Client: My target is a DUF302 domain-containing protein from Lactococcus: MQETVCSELNNQMTQLDFILANFSESREYLEDGYYRVQDFGDGSYELEFSVAGYCGTFDSHPAIKFRMDAETKAVTFLLYRDMVASPIQFFKPETKKDQAFVQERFEQLLAKFYQAKHAN
The starting design is an 81-residue minibinder: SRRRVRRYFRKYRRLFRELVEQYYRNGGRLDFRNLFPADLEMSPEDKEFLQALFRRLYELQEAGDEELLERLIDQIARFVN
What does the site look like?

Consultant: It is mostly strands and loops, with hydrophobic target residues such as Met83, Ile88 and Phe90 near charged ones such as Arg81 and Lys92. The binder meets it with helix 3 and the preceding loop. All structures and binding effects here are computed, not measured.

Client: Does mutating the binder's Glu48 to Arg push affinity up or down?

Consultant: Far down, in the prediction. Glu48, in helix 3, rests against target Thr57, and with Arg no reliable bound arrangement emerges. The longer, oppositely charged side chain may not fit there.

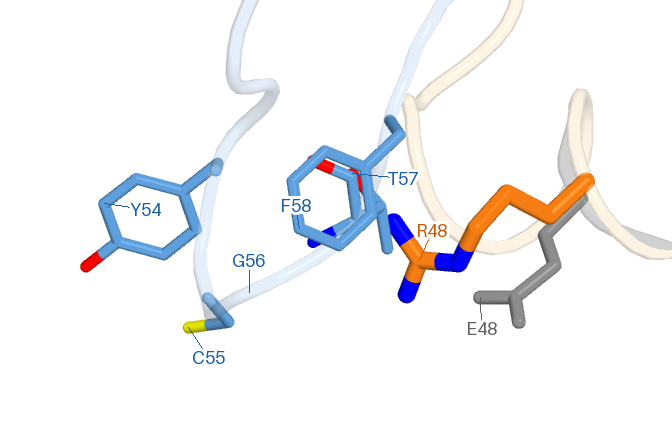
Glu48 to Arg, overlaid on the earlier pose near target Tyr54 and Thr57, with the old side chain gray, the new one orange and target residues blue. Each close-up shows one of several predicted models, with close polar atoms joined by dashes; the text follows the consensus of the predictions, so the two can differ.

Client: Is the Gln51 to Lys variant a stronger or weaker binder than the start?

Consultant: A much weaker one, as modelled. Gln51, also in helix 3, hydrogen-bonds to target Arg81 and touches target Met83. Lys cannot accept that bond and may repel the arginine, which could explain why the binder finds no dependable placement.

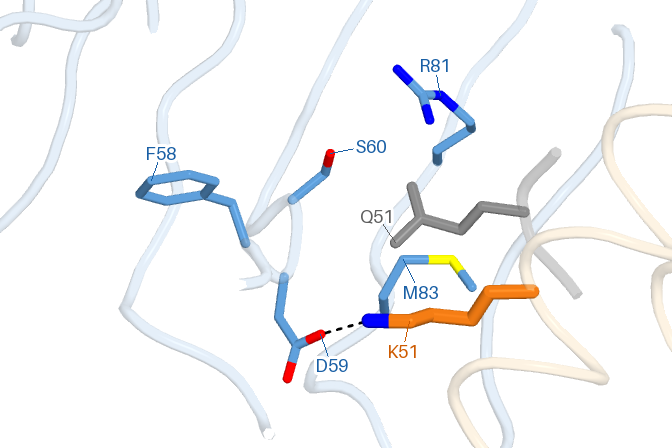
Gln51 to Lys, with target Ser60, Arg81 and Met83.

Client: What verdict would you give Glu18 to Arg?

Consultant: Favourable; predicted binding goes up, making this the best design so far. Neither side chain at this helix 2 position keeps contact with the target, so the contacts don't explain the gain.

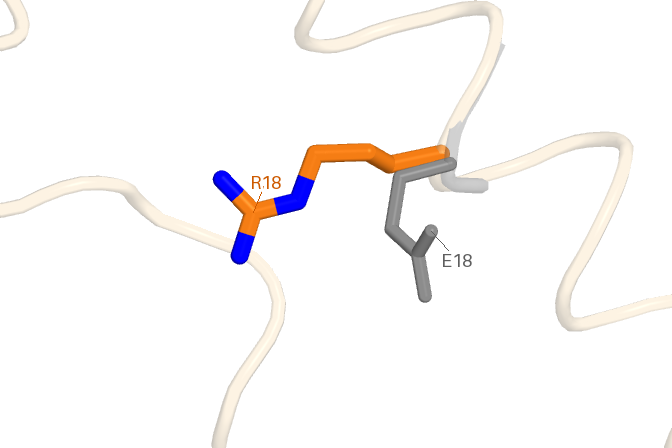
Glu18 to Arg, with no target residue close enough to draw.

Client: Keeping Arg18, which way does Glu45 to Leu move affinity?

Consultant: It is expected to fall sharply. Glu45, in helix 3, only grazes target Thr57, yet Leu leaves the complex uncertain. So light a contact hardly accounts for the loss.

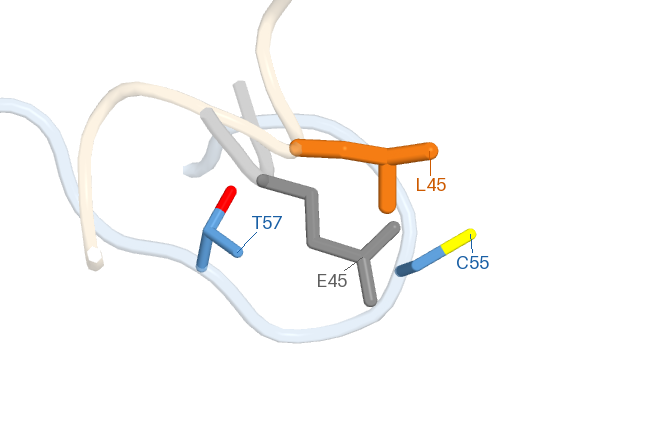
Glu45 to Leu, overlaid on the earlier pose beside target Cys55 and Thr57.

Client: Is Glu21 to Arg stronger or weaker than the best design so far?

Consultant: Neither; predicted binding is about equal, and the mutation is set aside. This helix 2 position has no lasting target contact either way. Elsewhere, binder Met42 gains contact with target Ile88, and binder Glu45 with target Tyr54, without evident benefit.

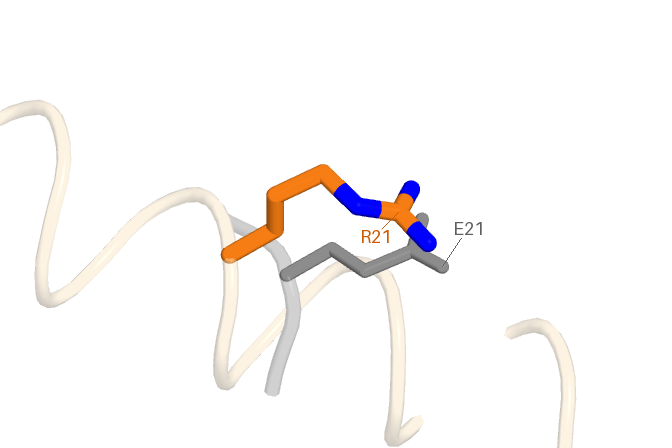
Glu21 to Arg, with no target residue within drawing range.

Client: How would you judge Tyr58 to Ile together with Glu62 to Trp?

Consultant: Very unfavourable for computed binding. In helix 3, Tyr58 hydrogen-bonds to the backbone of target Leu78 and lies against target Leu79 and Lys92, while Glu62 forms a salt bridge with that lysine. The variant has no convincing docked position, perhaps for want of those polar links, but I can't apportion blame.

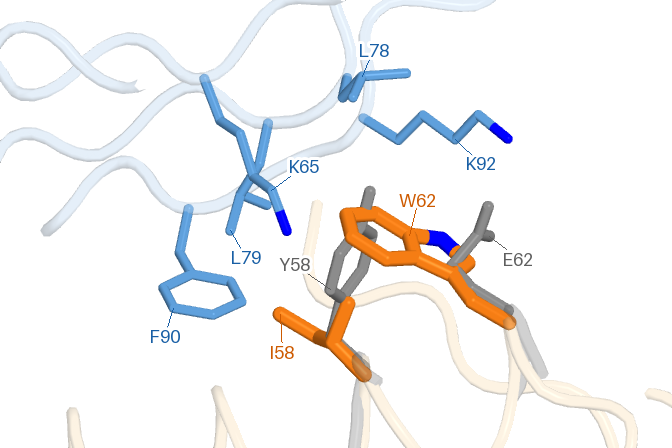
Tyr58 to Ile and Glu62 to Trp, overlaid on the earlier pose near target Leu78, Leu79 and Lys92.

Client: Do Arg29 to Asp and Pro44 to Met raise or lower affinity?

Consultant: They lower it, by prediction. The binder's loop loses the salt bridge from Arg29 to target Glu94. In helix 3, Pro44 sits against target Gly53 and Tyr54, whereas Met merely brushes the tyrosine. Either loss could matter.

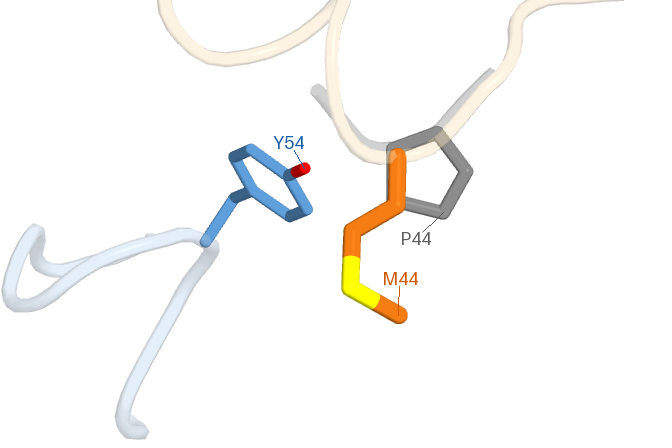
Pro44 to Met beside target Tyr54, with the old binder overlaid on the new pose.

Client: Does Pro37 to Trp make a stronger binder or a weaker one?

Consultant: A far weaker one, computationally. This loop proline only skims target Pro87, but with Trp the binding mode is unresolved. Proline's rigidity may shape the loop, or Trp may be too bulky.

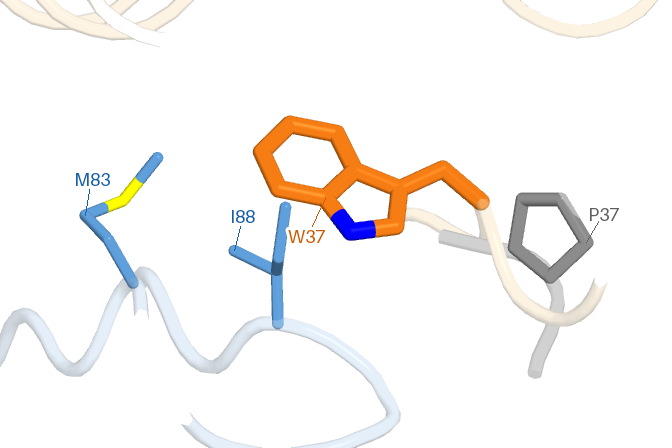
Pro37 to Trp, overlaid on the earlier pose near target Met83 and Ile88.

Client: What is your verdict on Ala38 to Tyr with Lys47 to His?

Consultant: Unfavourable; modelled binding drops steeply. Ala38, in the loop, makes a backbone hydrogen bond with target Ser86. Lys47, in helix 3, forms a salt bridge with target Asp59 and hydrogen-bonds to the backbone of target Met83. The variant cannot be placed reliably. The shorter, mostly neutral His may miss those partners, though Tyr could also disturb the loop.

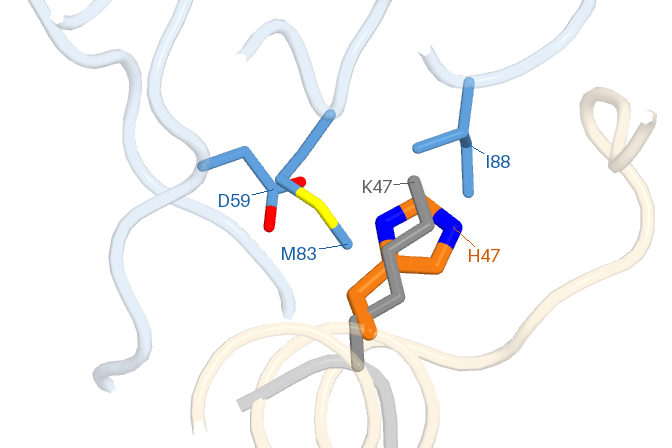
Lys47 to His, with target Asp59, Met83 and Ile88.

Client: Is affinity up or down with Glu48 to Leu plus Phe54 to Trp?

Consultant: Well down, the prediction says. Glu48 touches target Thr57, and Phe54, along the same helix, meets target Phe90. No trustworthy complex emerges after the changes; the lost charge, the larger ring or both might be responsible.

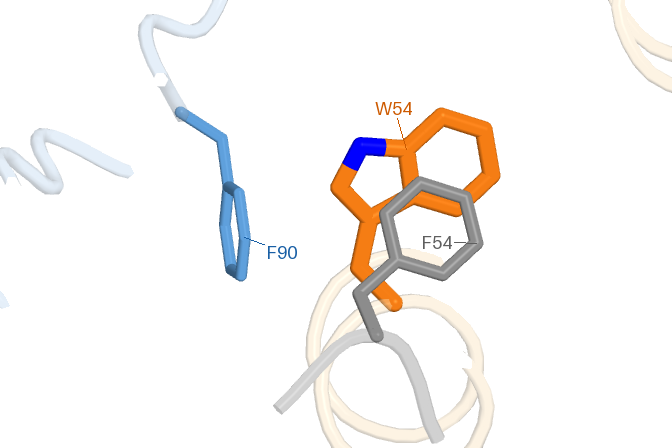
Phe54 to Trp beside target Phe90.

Client: Which describes Pro44 to Tyr better, stronger or weaker?

Consultant: Weaker, as predicted binding goes. Tyr keeps proline's contacts with target Gly53 and Tyr54 and adds target Asp59, so more contact need not help. Proline may better suit the backbone near the start of helix 3.

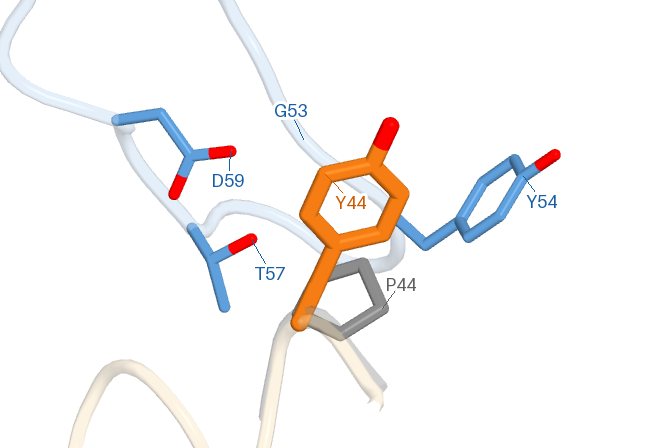
Pro44 to Tyr, with target Gly53, Tyr54 and Asp59.

Client: How do you rate Lys47 to Tyr with Ala52 to Asp?

Consultant: Strongly unfavourable for expected binding. Lys47's links to target Asp59 and Met83 give way to an uncertain complex, plausibly because Tyr lacks the charged tip. Ala52 has no steady target contact, but Asp could unsettle helix 3, so the cause stays open.

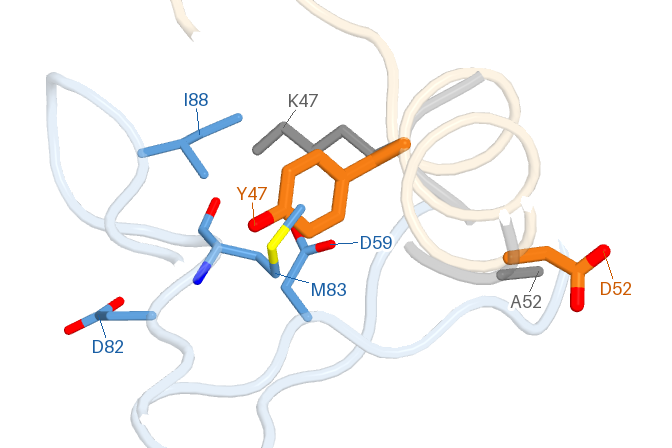
Lys47 to Tyr and Ala52 to Asp, overlaid on the earlier pose near target Asp59, Met83 and Ile88.

Client: Where do Glu21 to Arg and Arg55 to Ile send affinity?

Consultant: Far up, in the prediction, and both join the best design so far. Arg55, in helix 3, lies against target Arg81 and Phe90, with its positive charge close to target Arg36 and Arg81. Ile keeps the packing and presumably relieves the repulsion. Arg21 still has no steady contact and is neutral alone, so Ile55 probably deserves the credit.

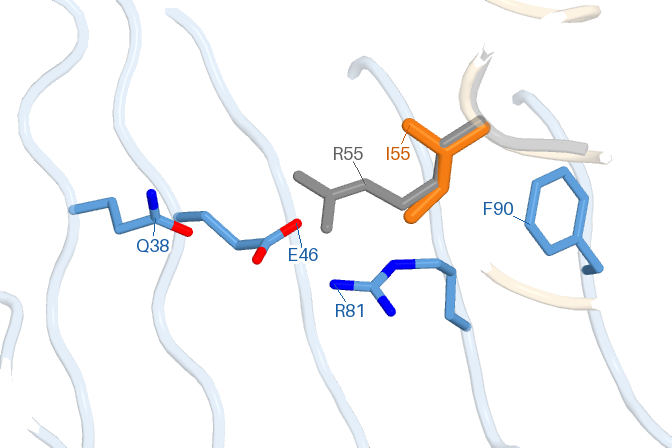
Arg55 to Ile, with target Arg81 and Phe90.

Client: Against that design, is Glu62 to Trp alone stronger or weaker?

Consultant: Much weaker, as computed. Trp reaches target Lys65 and Leu78 but gives up the salt bridge to target Lys92. Binder Phe36 also loses target Ile88, and binder Gln51 a hydrogen bond to target Ser60. The new packing seems a poor trade for the charge pair.

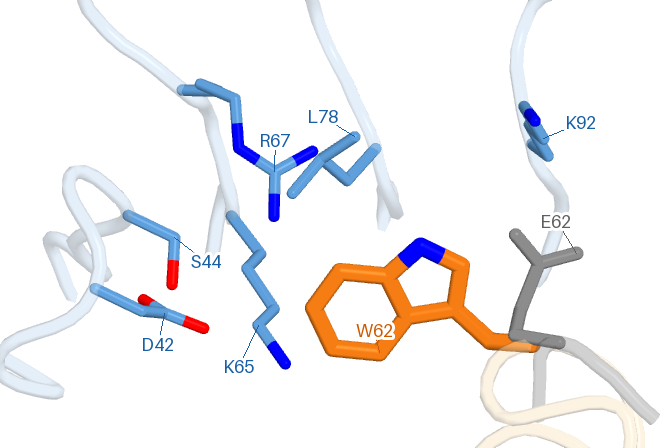
Glu62 to Trp, with target Lys65, Leu78 and Lys92.

Client: What verdict do Asp31 to Asn and Leu68 to Ala get?

Consultant: Favourable; predicted binding rises, and both are kept. Position 31 is in the loop and 68 in helix 4, neither steadily touching the target before or after. Binder Tyr58 gains contact with target Phe90, while binder Lys47 loses its bridge to target Asp59. That neither clearly explains the gain nor singles out a mutation.

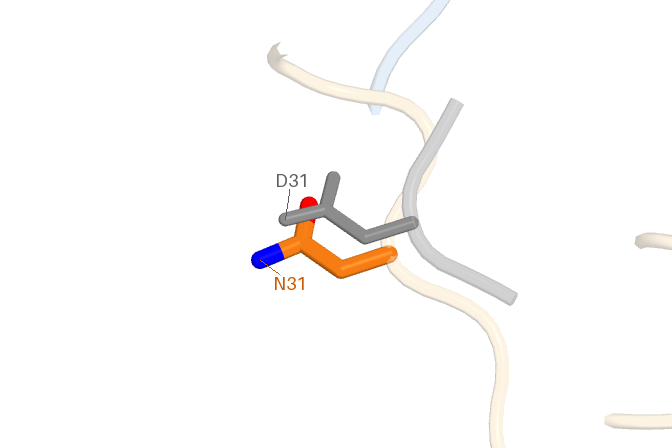
Asp31 to Asn, with no target residue near enough to show.

Client: Does Arg33 to Asn with Gln51 to Ser push affinity up or down?

Consultant: Down a long way, as modelled. Arg33, in the loop, leans on target Phe91 and forms a salt bridge with target Asp98; Asn only brushes that patch. Ser51 retains contact with target Met83 but loses the hydrogen bond to target Arg81. Both replacements may be too short.

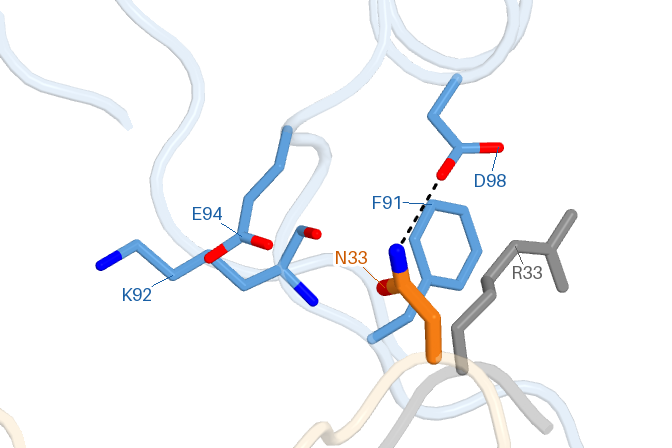
Arg33 to Asn, with target Phe91, Lys92, Glu94 and Asp98.

Client: Is Gln51 to Tyr a stronger or weaker binder than the best design so far?

Consultant: It is predicted to be far weaker. Tyr keeps the bond to target Arg81 and the contact with target Met83, and adds a hydrogen bond to target Ser60. However, binder Ile55 loses target Arg81, and binder Phe36 loses target Phe90. The ring, now pressed against that arginine, may disrupt the surrounding fit.

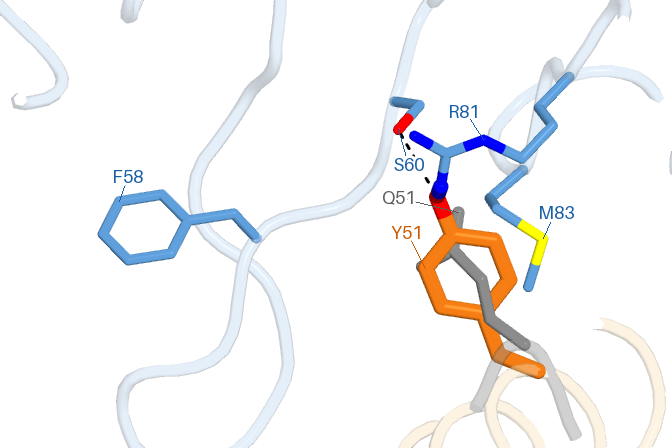
Gln51 to Tyr, with target Ser60, Arg81 and Met83.

Client: Which design is best overall?

Consultant: The one combining Glu18 to Arg, Glu21 to Arg, Asp31 to Asn, Arg55 to Ile and Leu68 to Ala. Its interface is confidently modelled, and its predicted binding is far better than the start's. Its sequence is: SRRRVRRYFRKYRRLFRRLVRQYYRNGGRLNFRNLFPADLEMSPEDKEFLQALFIRLYELQEAGDEEALERLIDQIARFVN

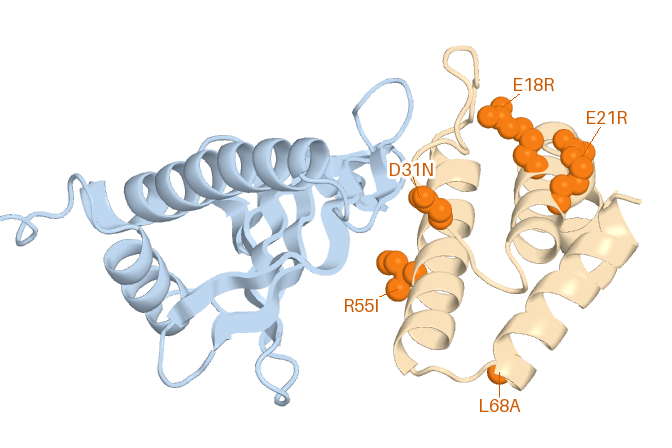
The final complex, with the target pale blue, the binder pale orange and side chains that differ from the start as orange spheres.

Client: So what does this target want from a binder?

Consultant: The predictions favour a hydrophobic centre, with binder Phe32, Phe36, Phe54, Ile55 and Tyr58 gathered around target Phe90. Position 55, close to target arginines, does better nonpolar than positive.

Around that centre, they favour matched polar groups on the binder: Arg33 for target Asp98, Glu62 for target Lys92, Gln51 for target Arg81, and Lys47 and Tyr58 for the target's backbone. They also favour keeping binder Pro37, Pro44, Glu45 and Glu48, modest as their contacts look.

They argue against positive charge at binder positions 48, 51 and 55, and against large aromatic rings at 37, 44, 51 and 62, even where a ring adds contacts.